User: How does an antibody grip a mostly helical surface that mixes exposed nonpolar side chains with charged ones? The target is a DUF4287 domain-containing protein from Bacteroidota, possibly just one domain of it.

Target: MDKALKTMIDNMPKNTGKSLAEWKKLLEEKSFAKHSEGVKYLKTEHNVTHGFANTIVTLSKDQDNSSEDLIENQYNGK

Starting antibody Fv: VH: EVKLHQSGAELVNPGASVKISCKAPGYIFTDYFLEWVKQRPGHGLEWIGEIDGDDGDTNYNEKFKDKATFTADTSSNTAYMQLSSLTSDDSAVYYCAKSPFDYWGQGTTVTVSS VL: DIELTQSPSSMYASLGERVTITCKASQDIFLLLNWFQQKPGKSPKTLIYHASKLHDGVPSRFSGSGSGQDYSLIISSLEFEDMGIYYCLQDLDEPITFGGGTKLELK

Modelled complex:
């Protein structure tokens, strides 16, 4: 697992108020069509900082890809 | 390869306005925020803010909220930043970038004459 | 605002030399640190994301390390094309902030 990804996940409850699993469930219920919509929601409605919001949304959209592949795609324009 | 293309250099008078463009690939424009950054010698790089290219939603650094205005044109995949009431402090190179800063435009130099 | 302090501000190094550039954050940024290179007349080019991950197409002589508040960019063996200015940036919290830059010049 990507070291930054593991660090973000491990620190997510303390820094955002919810675990990744809890955030995934919430975002599934909201059904945002675009990455930016999910990020804006987390930042504005739940006061999640930019970095955590981006990570949460990126990891919540995966049905067929590893967490590392999702992050790589985000940071390489794929 | 991701390419962000910015408009050319501007030489403008104090008190005028200038509008800088940034064209991005369609999937970048719709799926990611576009970021704006100011670079001046001796002042480093400063984040101005971001725009969602699809719906035009904006988020400004408080420092720049009265200086910069972002707009976007989804039909041309082009984002714009207007700088108003120009002073010599606005002379800089301005960049657009794809969130999360993995690809950058080539920069647009704005020179405010004295 | 999260401050990023880069060291050194400039340096000279020889071809083949190992170069290390540091970036210190004012708080823990959870490895959300990017490194990019800027050459005169060129677009900035991202080298490293998530403190240590190489961006596509970046030569393997570049590497990144660190955690918490302390991060480093390493060039294992300096080449002619590596001249330029190197910056760190953090994207944990807004406003997004940048290090002051490190100008790398060949001896």
């Amino acid at each position: 697992m990507d070291k930054a990804l593991k660090t973000m996940i491990d620190n997510m409850p303390k820094n955002t108020g919810k675990s990744l699993a809890e955030w995934k469930k919430l975002l599934e219920e909201k059904s945002f069509a675009k990455h930016s919509e999910g990020v804006k929601y987390l930042k504005t409605e739940h006061n999640v900082t930019h970095g955590f919001a981006n990570t949460i949304v990126t990891l919540s959209k995966d049905q067929d890809n590893s967490s590392e592949d999702l992050i790589e795609n985000q940071y390489n324009g794929k | 390869e991701v390419k962000l293309h910015q408009s050319g250099a501007e030489l403008v008078n104090p008190g005028a306005s200038v509008k800088i463009s940034c064209k991005a690939p369609g999937y970048i424009f719709t799926d990611y925020f576009l970021e704006w950054v100011k670079q001046r010698p001796g002042h480093g790089l400063e984040w101005i803010g971001e725009i969602d290219g699809d719906d035009g939603d904006t988020n400004y650094n408080e420092k720049f909220k009265d200086k910069a205005t972002f707009t976007a044109d989804t039909s041309s995949n082009t984002a714009y930043m207007q700088l108003s009431s120009l002073t010599s402090d606005d002379s800089a190179v301005y960049y657009c970038a794809k969130s999360p800063f993995d690809y950058w435009g080539q920069g647009t130099t704005v020179t405010v004459s004295s | 605002d999260i401050e990023l302090t880069q060291s050194p501000s400039s340096m000279y190094a020889s071809l083949g030399e190992r170069v290390t550039i540091t970036c210190k954050a004012s708080q823990d940024i959870f490895l959300l640190l990017n490194w990019f290179q800027q050459k005169p007349g060129k677009s900035p080019k991202t080298l490293i994301y998530h403190a240590s991950k190489l961006h596509d197409g970046v030569p393997s002589r570049f590497s990144g390390s660190g955690s918490g508040q302390d991060y480093s960019l390493i060039i294992s063996s300096l080449e002619f094309e590596d001249m330029g200015i190197y910056y760190c940036l953090q994207d944990l919290d807004e406003p997004i902030t940048f290090g002051g830059g490190t100008k790398l010049e060949l001896k």

Model: It has to cover the nonpolar patches while finding partners for the polar groups it buries. All structures and outcomes here are computed by a structural model, so they are plausible but unverified. Numbering runs sequentially along each chain; antibody residues carry VH or VL, and the rest are the target's.

User: Would VL Leu31 to Tyr, in CDR-L1, hurt the predicted grip on the target?

Model: No, it should improve it, and this design becomes the current lead. Leucine rests against the target's Lys3 and Ala4. Tyrosine keeps both and reaches Thr7, which VL Phe30 gives up. The broader ring probably covers this helix better.

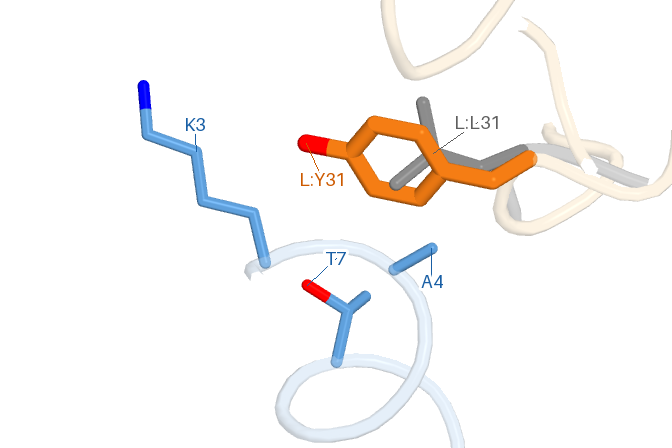
VL Leu31 to Tyr beside Lys3, Ala4 and Thr7, with the old side chain gray, the new one orange and target residues blue. These views use one predicted model apiece and draw its polar contacts as dashes; the text goes by what most predictions agree on, which may be fewer bonds.

User: True or false: VL Phe30 to Tyr, next door, is predicted to bind less tightly than the current lead.

Model: False; predicted binding is roughly equal, so the lead stays. Both rings lie against Asn11, Asn15 and Phe52. The hydroxyl adds a hydrogen bond to Asn15, which may merely replace one with water.

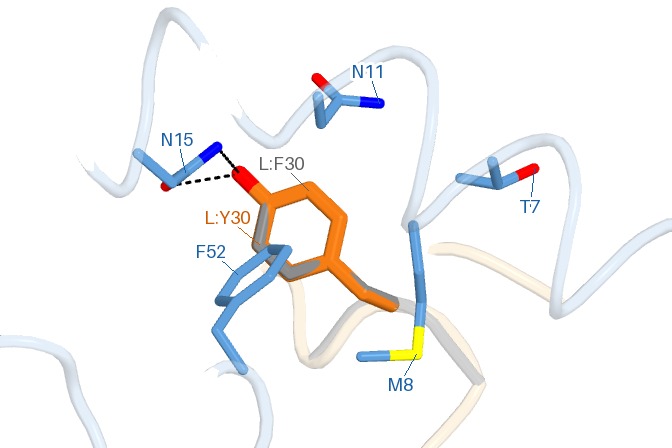
VL Phe30 to Tyr near target Asn11, Asn15 and Phe52.

User: Could VH Tyr32 to Leu, VH Asp52 to Asn and VL Tyr49 to Ile together weaken the modelled interaction?

Model: Yes, they likely weaken it greatly, and are dropped. VH Tyr32 in CDR-H1 loses its hydrogen bond to the Lys78 backbone. In CDR-H2, neutral asparagine still bonds to Ser36 but forfeits the salt bridge to Lys40. The framework residue VL Tyr49 lay against Glu72 and Tyr75, whereas isoleucine makes no lasting contact. The antibody also shifts position, and the blame cannot be divided.

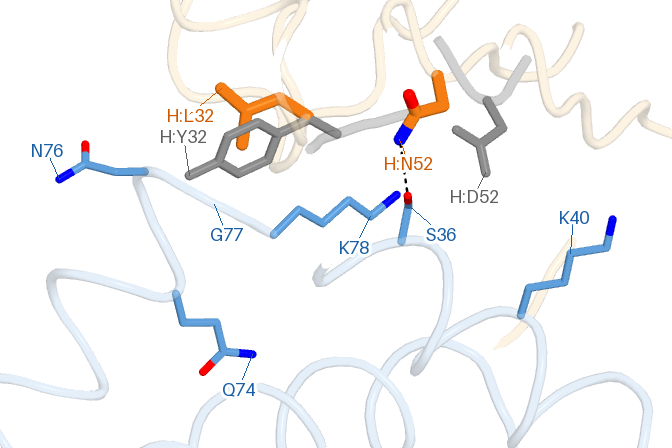
VH Asp52 to Asn and VH Tyr32 to Leu, with target Ser36, Lys40 and Lys78.

User: Tell me whether VL Tyr31 to Gly with VL Leu92 to Phe affects predicted binding.

Model: It seems to: binding weakens in the model, so neither is kept. Glycine only grazes Ala4, uncovering Lys3 and Thr7. In CDR-L3, VL Leu92 makes backbone hydrogen bonds with target Thr49, His50 and Gly51. Phenylalanine still meets Phe52 and rests on Thr49, but keeps only the Gly51 bond, while VL Asp91 loses its own bond to Gly51. Either change could be costly.

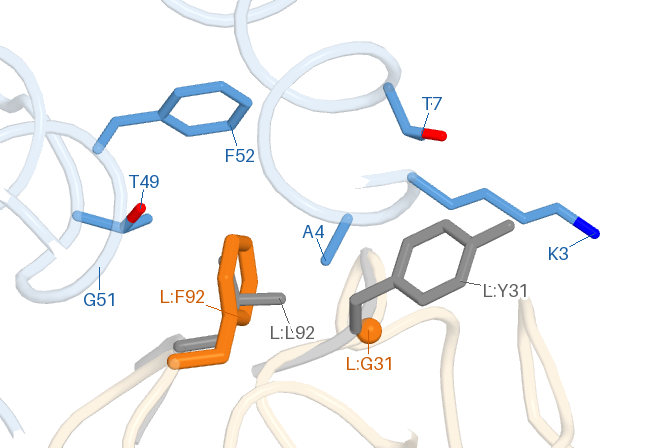
VL Leu92 to Phe and VL Tyr31 to Gly, with target Thr49, Gly51, Phe52, Lys3, Ala4 and Thr7.

User: Would VH Phe33 to Tyr, in CDR-H1, with VL Leu92 to Phe hurt the modelled grip?

Model: Yes, predicted binding falls sharply, and the lead stands. VH Phe33 covers Ser36, Val39 and Lys40; tyrosine meets only Ser36. VL Phe92 again loses the bonds to target Thr49 and His50, and VL Asp56 lets go of Asn76 and Lys78. Bulk at VL 92 may distort the backbone pairing, though it is never tested alone.

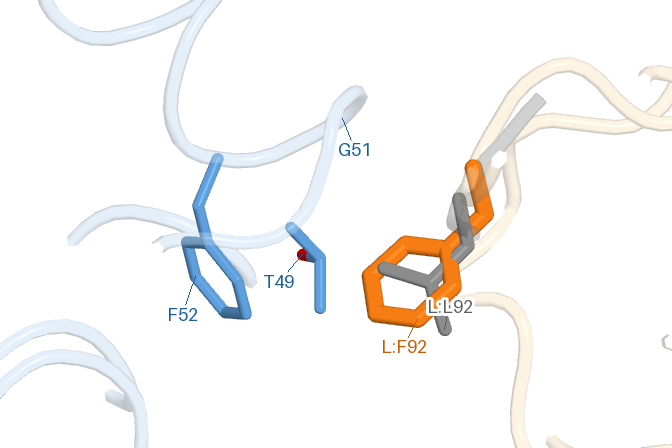
VL Leu92 to Phe beside target Thr49, Gly51 and Phe52.

User: True or false: VL Leu32 to Phe with VL His50 to Ile is predicted to bind less tightly.

Model: False; it is predicted to bind more tightly, and becomes the current lead. VL Phe32 keeps leucine's contacts with Met8 and Gly51 and extends to Phe52 and Thr55. In CDR-L2, VL Ile50 adds Met8 to histidine's partners, Ile71 and Tyr75. VL Tyr49 also gains a hydrogen bond to Asn76. The pair plausibly fills this largely nonpolar patch more completely.

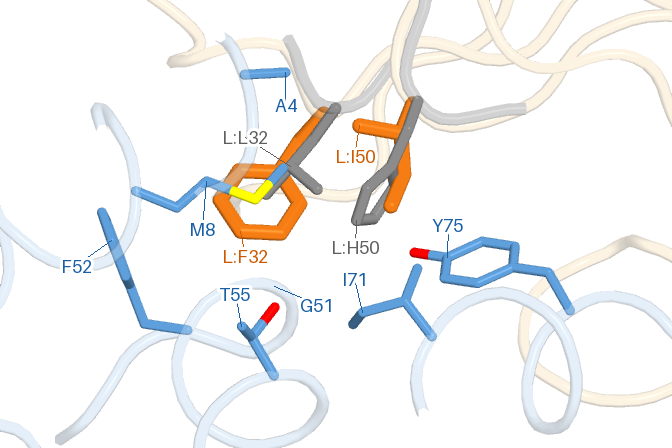
VL Leu32 to Phe and VL His50 to Ile among target Met8, Phe52, Thr55, Ile71 and Tyr75.

User: Could VL Phe30 to His with VL Lys53 to Met weaken the modelled interaction?

Model: Unlikely; it should stay similar, so neither is adopted. Histidine keeps Asn15 and Phe52 but loses Asn11. In CDR-L2, methionine trades lysine's salt bridge to Asp2 for packing against Asp2, Glu68 and Ile71. The changes may offset each other, or both may matter little.

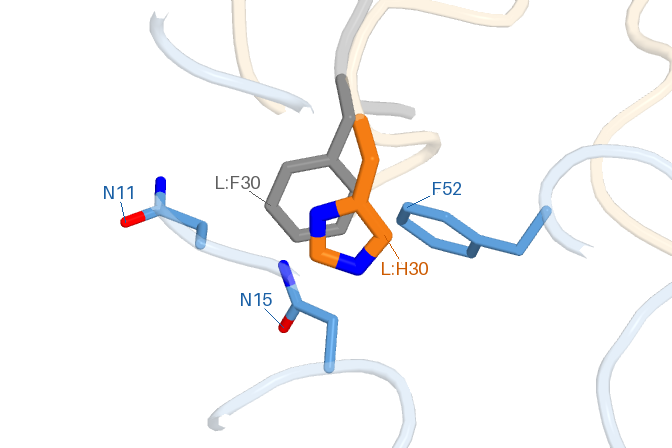
VL Phe30 to His near target Asn11, Asn15 and Phe52.

User: Tell me whether VH Thr30 to Asp with VH Pro100 to Phe affects predicted binding.

Model: It doesn't appear to, and the lead is unchanged. In CDR-H1, aspartate loses the backbone hydrogen bond to Lys34, only brushing it and Ser36. In CDR-H3, phenylalanine reaches beyond proline's partner, Tyr75, to Asn54 and Gln74. However, VH Tyr103 moves from Asn76 to Gly77 and loses a hydrogen bond, perhaps cancelling the gain.

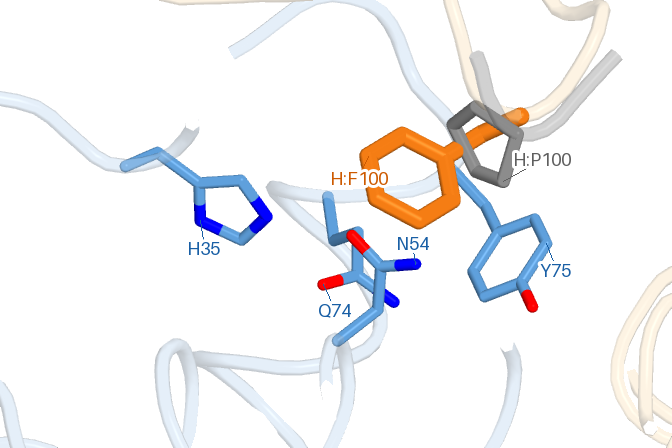
VH Pro100 to Phe among target Asn54, Gln74 and Tyr75.

User: Would VH Tyr103 to Trp, VL Tyr49 to Trp and VL Glu94 to Val hurt the modelled grip?

Model: Yes, they should weaken it severely, and are set aside. Both tyrosines hydrogen-bond to Asn76, and neither tryptophan does. VH Trp103 scarcely reaches the target, although VL Trp49 adds Ile71 to its contacts with Glu72 and Tyr75. In CDR-L3, valine still touches target His50 but cannot form glutamate's salt bridge with Lys43. The combined loss of polar partners is a likely cause.

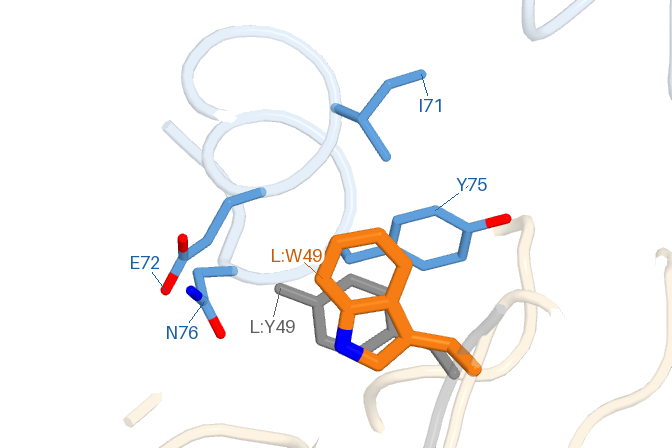
VL Tyr49 to Trp beside target Ile71, Glu72, Tyr75 and Asn76.

User: True or false: VH Asp52 to Thr, VH Asp102 to Glu and VL Asp93 to Lys together lower predicted affinity.

Model: True, predicted affinity drops, so the lead holds. Threonine gives up salt bridges to Lys34 and Lys40 and a hydrogen bond to Ser36, and VH Asp55 also loses Lys40. The longer VH Glu102 stays on Tyr75 but loses the bond to the Gly77 backbone. VL Lys93 rests on Thr49 as aspartate did. Removing acid beside the target's lysines is a plausible cause, though not an isolated one.

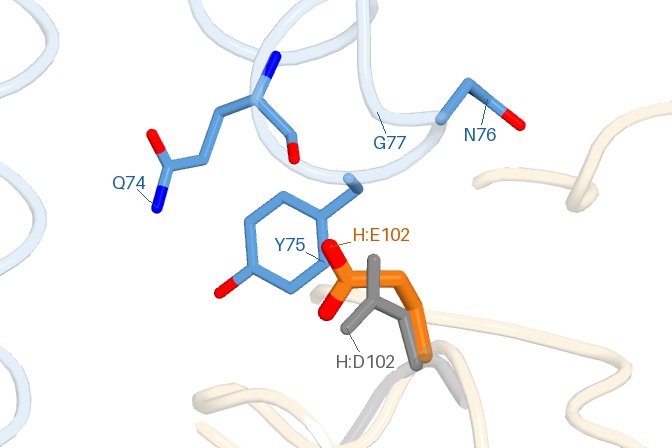
VH Asp102 to Glu near target Tyr75 and Gly77.

User: Could VH Phe33 to His alone weaken the modelled interaction?

Model: Unlikely; it should hold steady, and the lead remains. Histidine touches only Ser36, leaving Val39 and Lys40, and VH Asp52 and VH Asp55 lose their bridges to Lys40. The contacts don't explain this tolerance. It does caution against blaming the earlier setbacks on those losses alone.

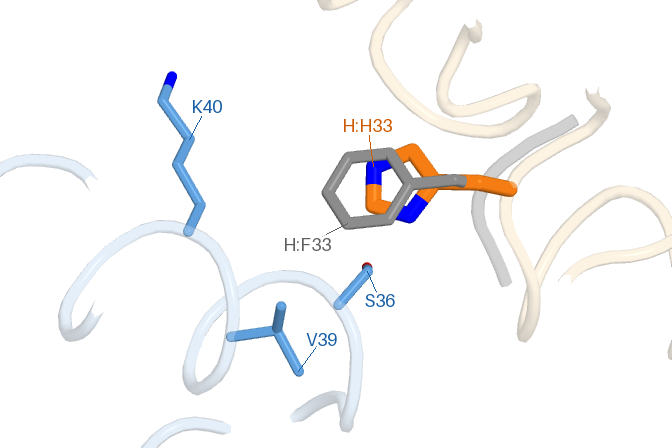
VH Phe33 to His beside target Ser36, Val39 and Lys40.

User: Tell me whether VH Pro100 to Phe by itself affects predicted binding.

Model: It doesn't appear to, so the lead keeps proline. The ring again adds Asn54 and Gln74 to Tyr75, and VH Tyr103 again leaves Asn76 for Gly77. That exchange looks about even.

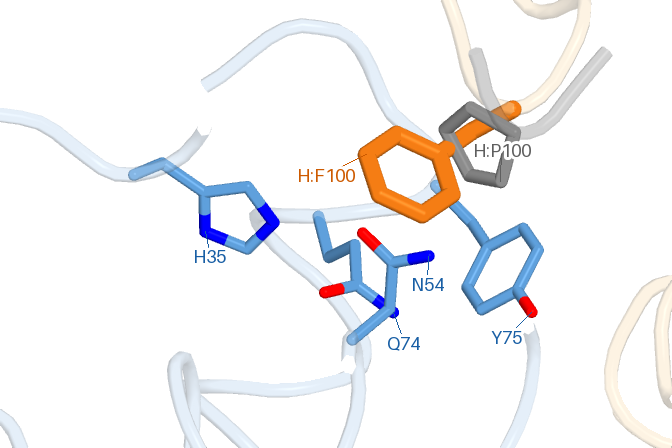
VH Pro100 to Phe with target His35, Asn54, Gln74 and Tyr75.

User: Would VL Phe30 to Ser with VL Lys53 to Arg hurt the modelled grip?

Model: No, predicted binding is about level, and neither is carried forward. Serine keeps only Phe52, losing Asn11 and Asn15. Arginine retains the Asp2 salt bridge and engages both the side chain and backbone of Glu68, while VL Tyr49 and VL Asp91 lose hydrogen bonds to Asn76 and Tyr75. VL 30 seems permissive, unless arginine is compensating.

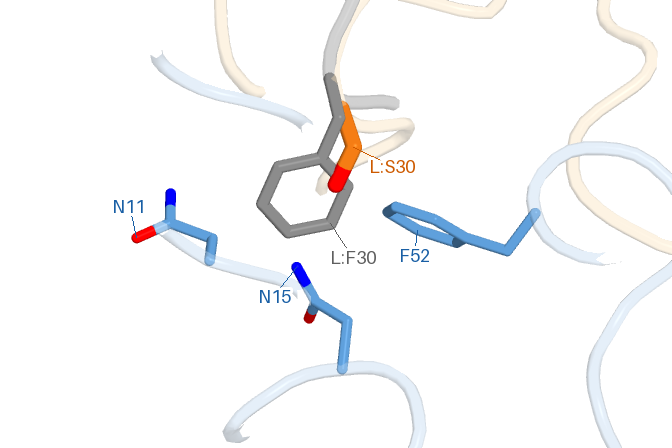
VL Phe30 to Ser near target Asn11, Asn15 and Phe52.

User: True or false: VL His55 to Gln, in CDR-L2, is predicted to bind less tightly.

Model: False; computed binding is much the same, and histidine stays. Glutamine preserves the hydrogen bond to the Tyr75 backbone but loses the one to Asn76, which therefore seems dispensable.

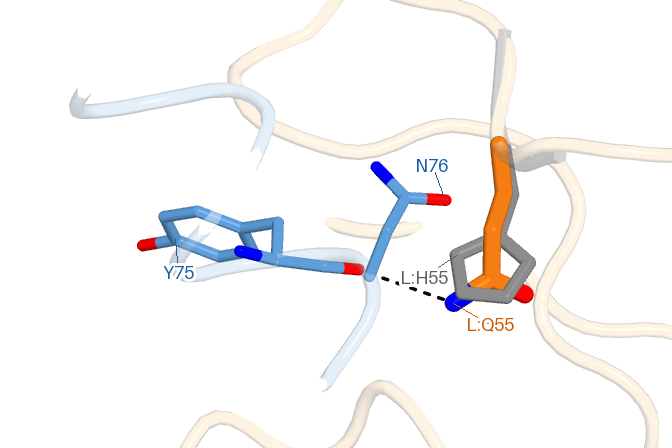
VL His55 to Gln beside target Tyr75 and Asn76.

User: Could reverting VL Ile50 to His weaken the modelled interaction?

Model: Unlikely; it should stay similar, and the lead keeps isoleucine. Histidine now meets the same Met8, Ile71 and Tyr75, though VL Tyr49 loses its bond to Asn76. This suggests that VL Phe32 supplied most of that pair's earlier gain.

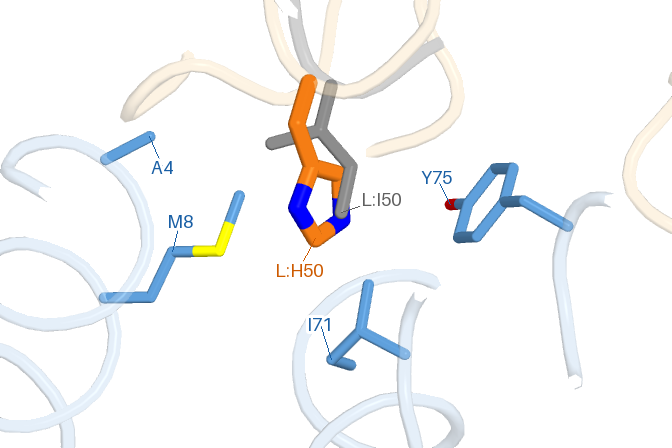
VL Ile50 to His among target Met8, Ile71 and Tyr75.

User: Tell me whether combining VH Thr30 to Asp, VH Pro100 to Phe and VL Lys53 to Met affects predicted binding.

Model: It seems to: modelled binding improves, making this the current lead. VH Asp30 again gives up the bond to Lys34. VH Phe100 now reaches His35 as well as Asn54, Gln74 and Tyr75. VL Met53 replaces the Asp2 salt bridge with packing across Asp2, Leu5, Glu68, Ile71 and Glu72. VH Tyr32 gains a hydrogen bond to Gln74, and VH Tyr103 moves its backbone partner from Asn76 to Gly77. Each substitution appeared earlier without a gain, so the broader packing may depend on the combination.

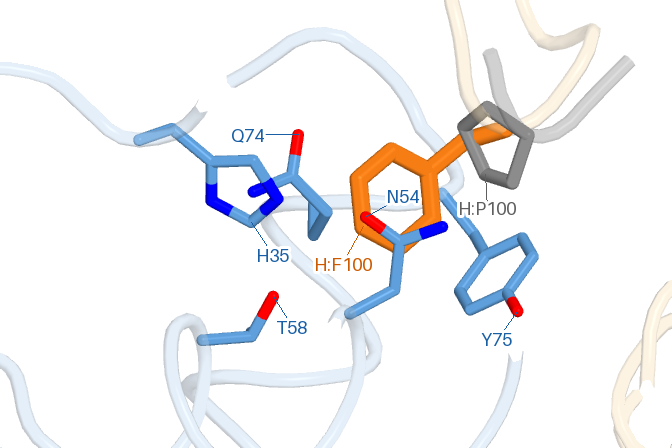
VH Pro100 to Phe among target His35, Asn54, Thr58, Gln74 and Tyr75.

User: Would VH Asp102 to Glu, VL Ile50 to Thr and VL Asp91 to Glu hurt the modelled grip?

Model: Yes, they should weaken it, and are not kept. VH Glu102 adds contact with Asn76, and VL Glu91 adds a hydrogen bond to Tyr75. But threonine leaves Ile71 and Tyr75 for Met8, VL Met53 loses Glu68 and Ile71, and VL Asp56 approaches the like-charged Glu72. Thinner packing around Ile71 may outweigh the additions.

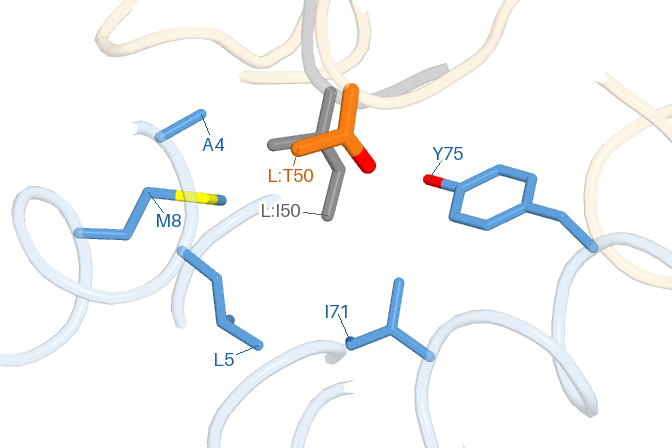
VL Ile50 to Thr near target Met8, Ile71 and Tyr75.

User: True or false: VH Phe100 to Met with VL Tyr31 to Leu is predicted to bind less tightly.

Model: True, predicted binding is far weaker, so both rings stay. Methionine keeps Asn54, Gln74 and Tyr75 but loses His35. Leucine keeps Ala4 and Thr7 but loses Met8. Nearby, VL Phe32 leaves Thr55 and VL Met53 leaves Leu5. Undoing the beneficial VL Tyr31 probably contributes, but methionine's share is unknown.

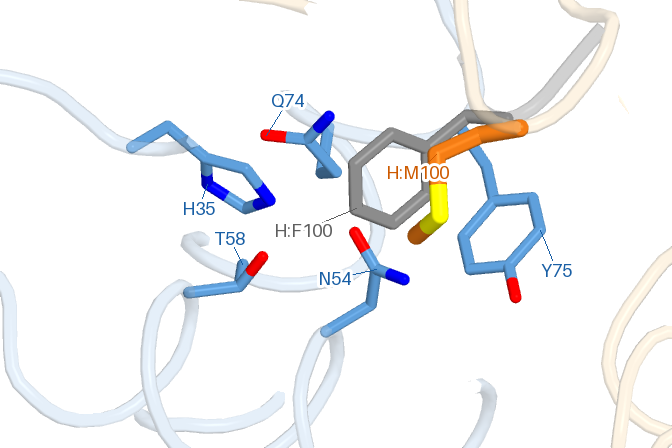
VH Phe100 to Met among target His35, Asn54, Gln74 and Tyr75.

User: Which design is best overall?

Model: The one carrying VH Asp30 and VH Phe100 with VL Tyr31, VL Phe32, VL Ile50 and VL Met53. It is predicted to bind far better than the start, with a confidently modelled interface.

Final design: VH: EVKLHQSGAELVNPGASVKISCKAPGYIFDDYFLEWVKQRPGHGLEWIGEIDGDDGDTNYNEKFKDKATFTADTSSNTAYMQLSSLTSDDSAVYYCAKSFFDYWGQGTTVTVSS VL: DIELTQSPSSMYASLGERVTITCKASQDIFYFLNWFQQKPGKSPKTLIYIASMLHDGVPSRFSGSGSGQDYSLIISSLEFEDMGIYYCLQDLDEPITFGGGTKLELK

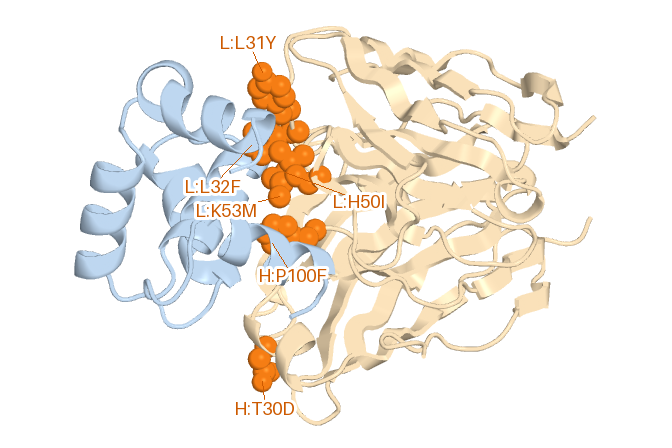
The final complex, with the target pale blue, the antibody pale orange and side chains that differ from the start as orange spheres.

User: What does this target want from a binder?

Model: The predictions favor aromatic cover, most clearly tyrosine at VL 31 over Ala4, Thr7 and Met8, and phenylalanine at VL 32 over Met8, Gly51, Phe52 and Thr55. Around Ile71 and Tyr75, they favor tyrosine at VL 49 and isoleucine or histidine at VL 50. VL Met53 and VH Phe100 extend that packing, but help only in a combination that includes VH Asp30.

They also favor retaining the acidic CDR-H2 residues facing Lys34 and Lys40, VL Glu94 opposite Lys43, VH Tyr103 by Gly77, and VL Leu92 with its backbone bonds to target residues 49 to 51. VL 30 tolerates varied side chains, and VL 55 accepts glutamine.

They disfavor shrinking VL 31, enlarging VL 92, neutralizing VH 52, lengthening VH 102 or replacing the interface tyrosines, though those warnings largely rest on combined substitutions. An extra hydrogen bond alone promises little predicted gain.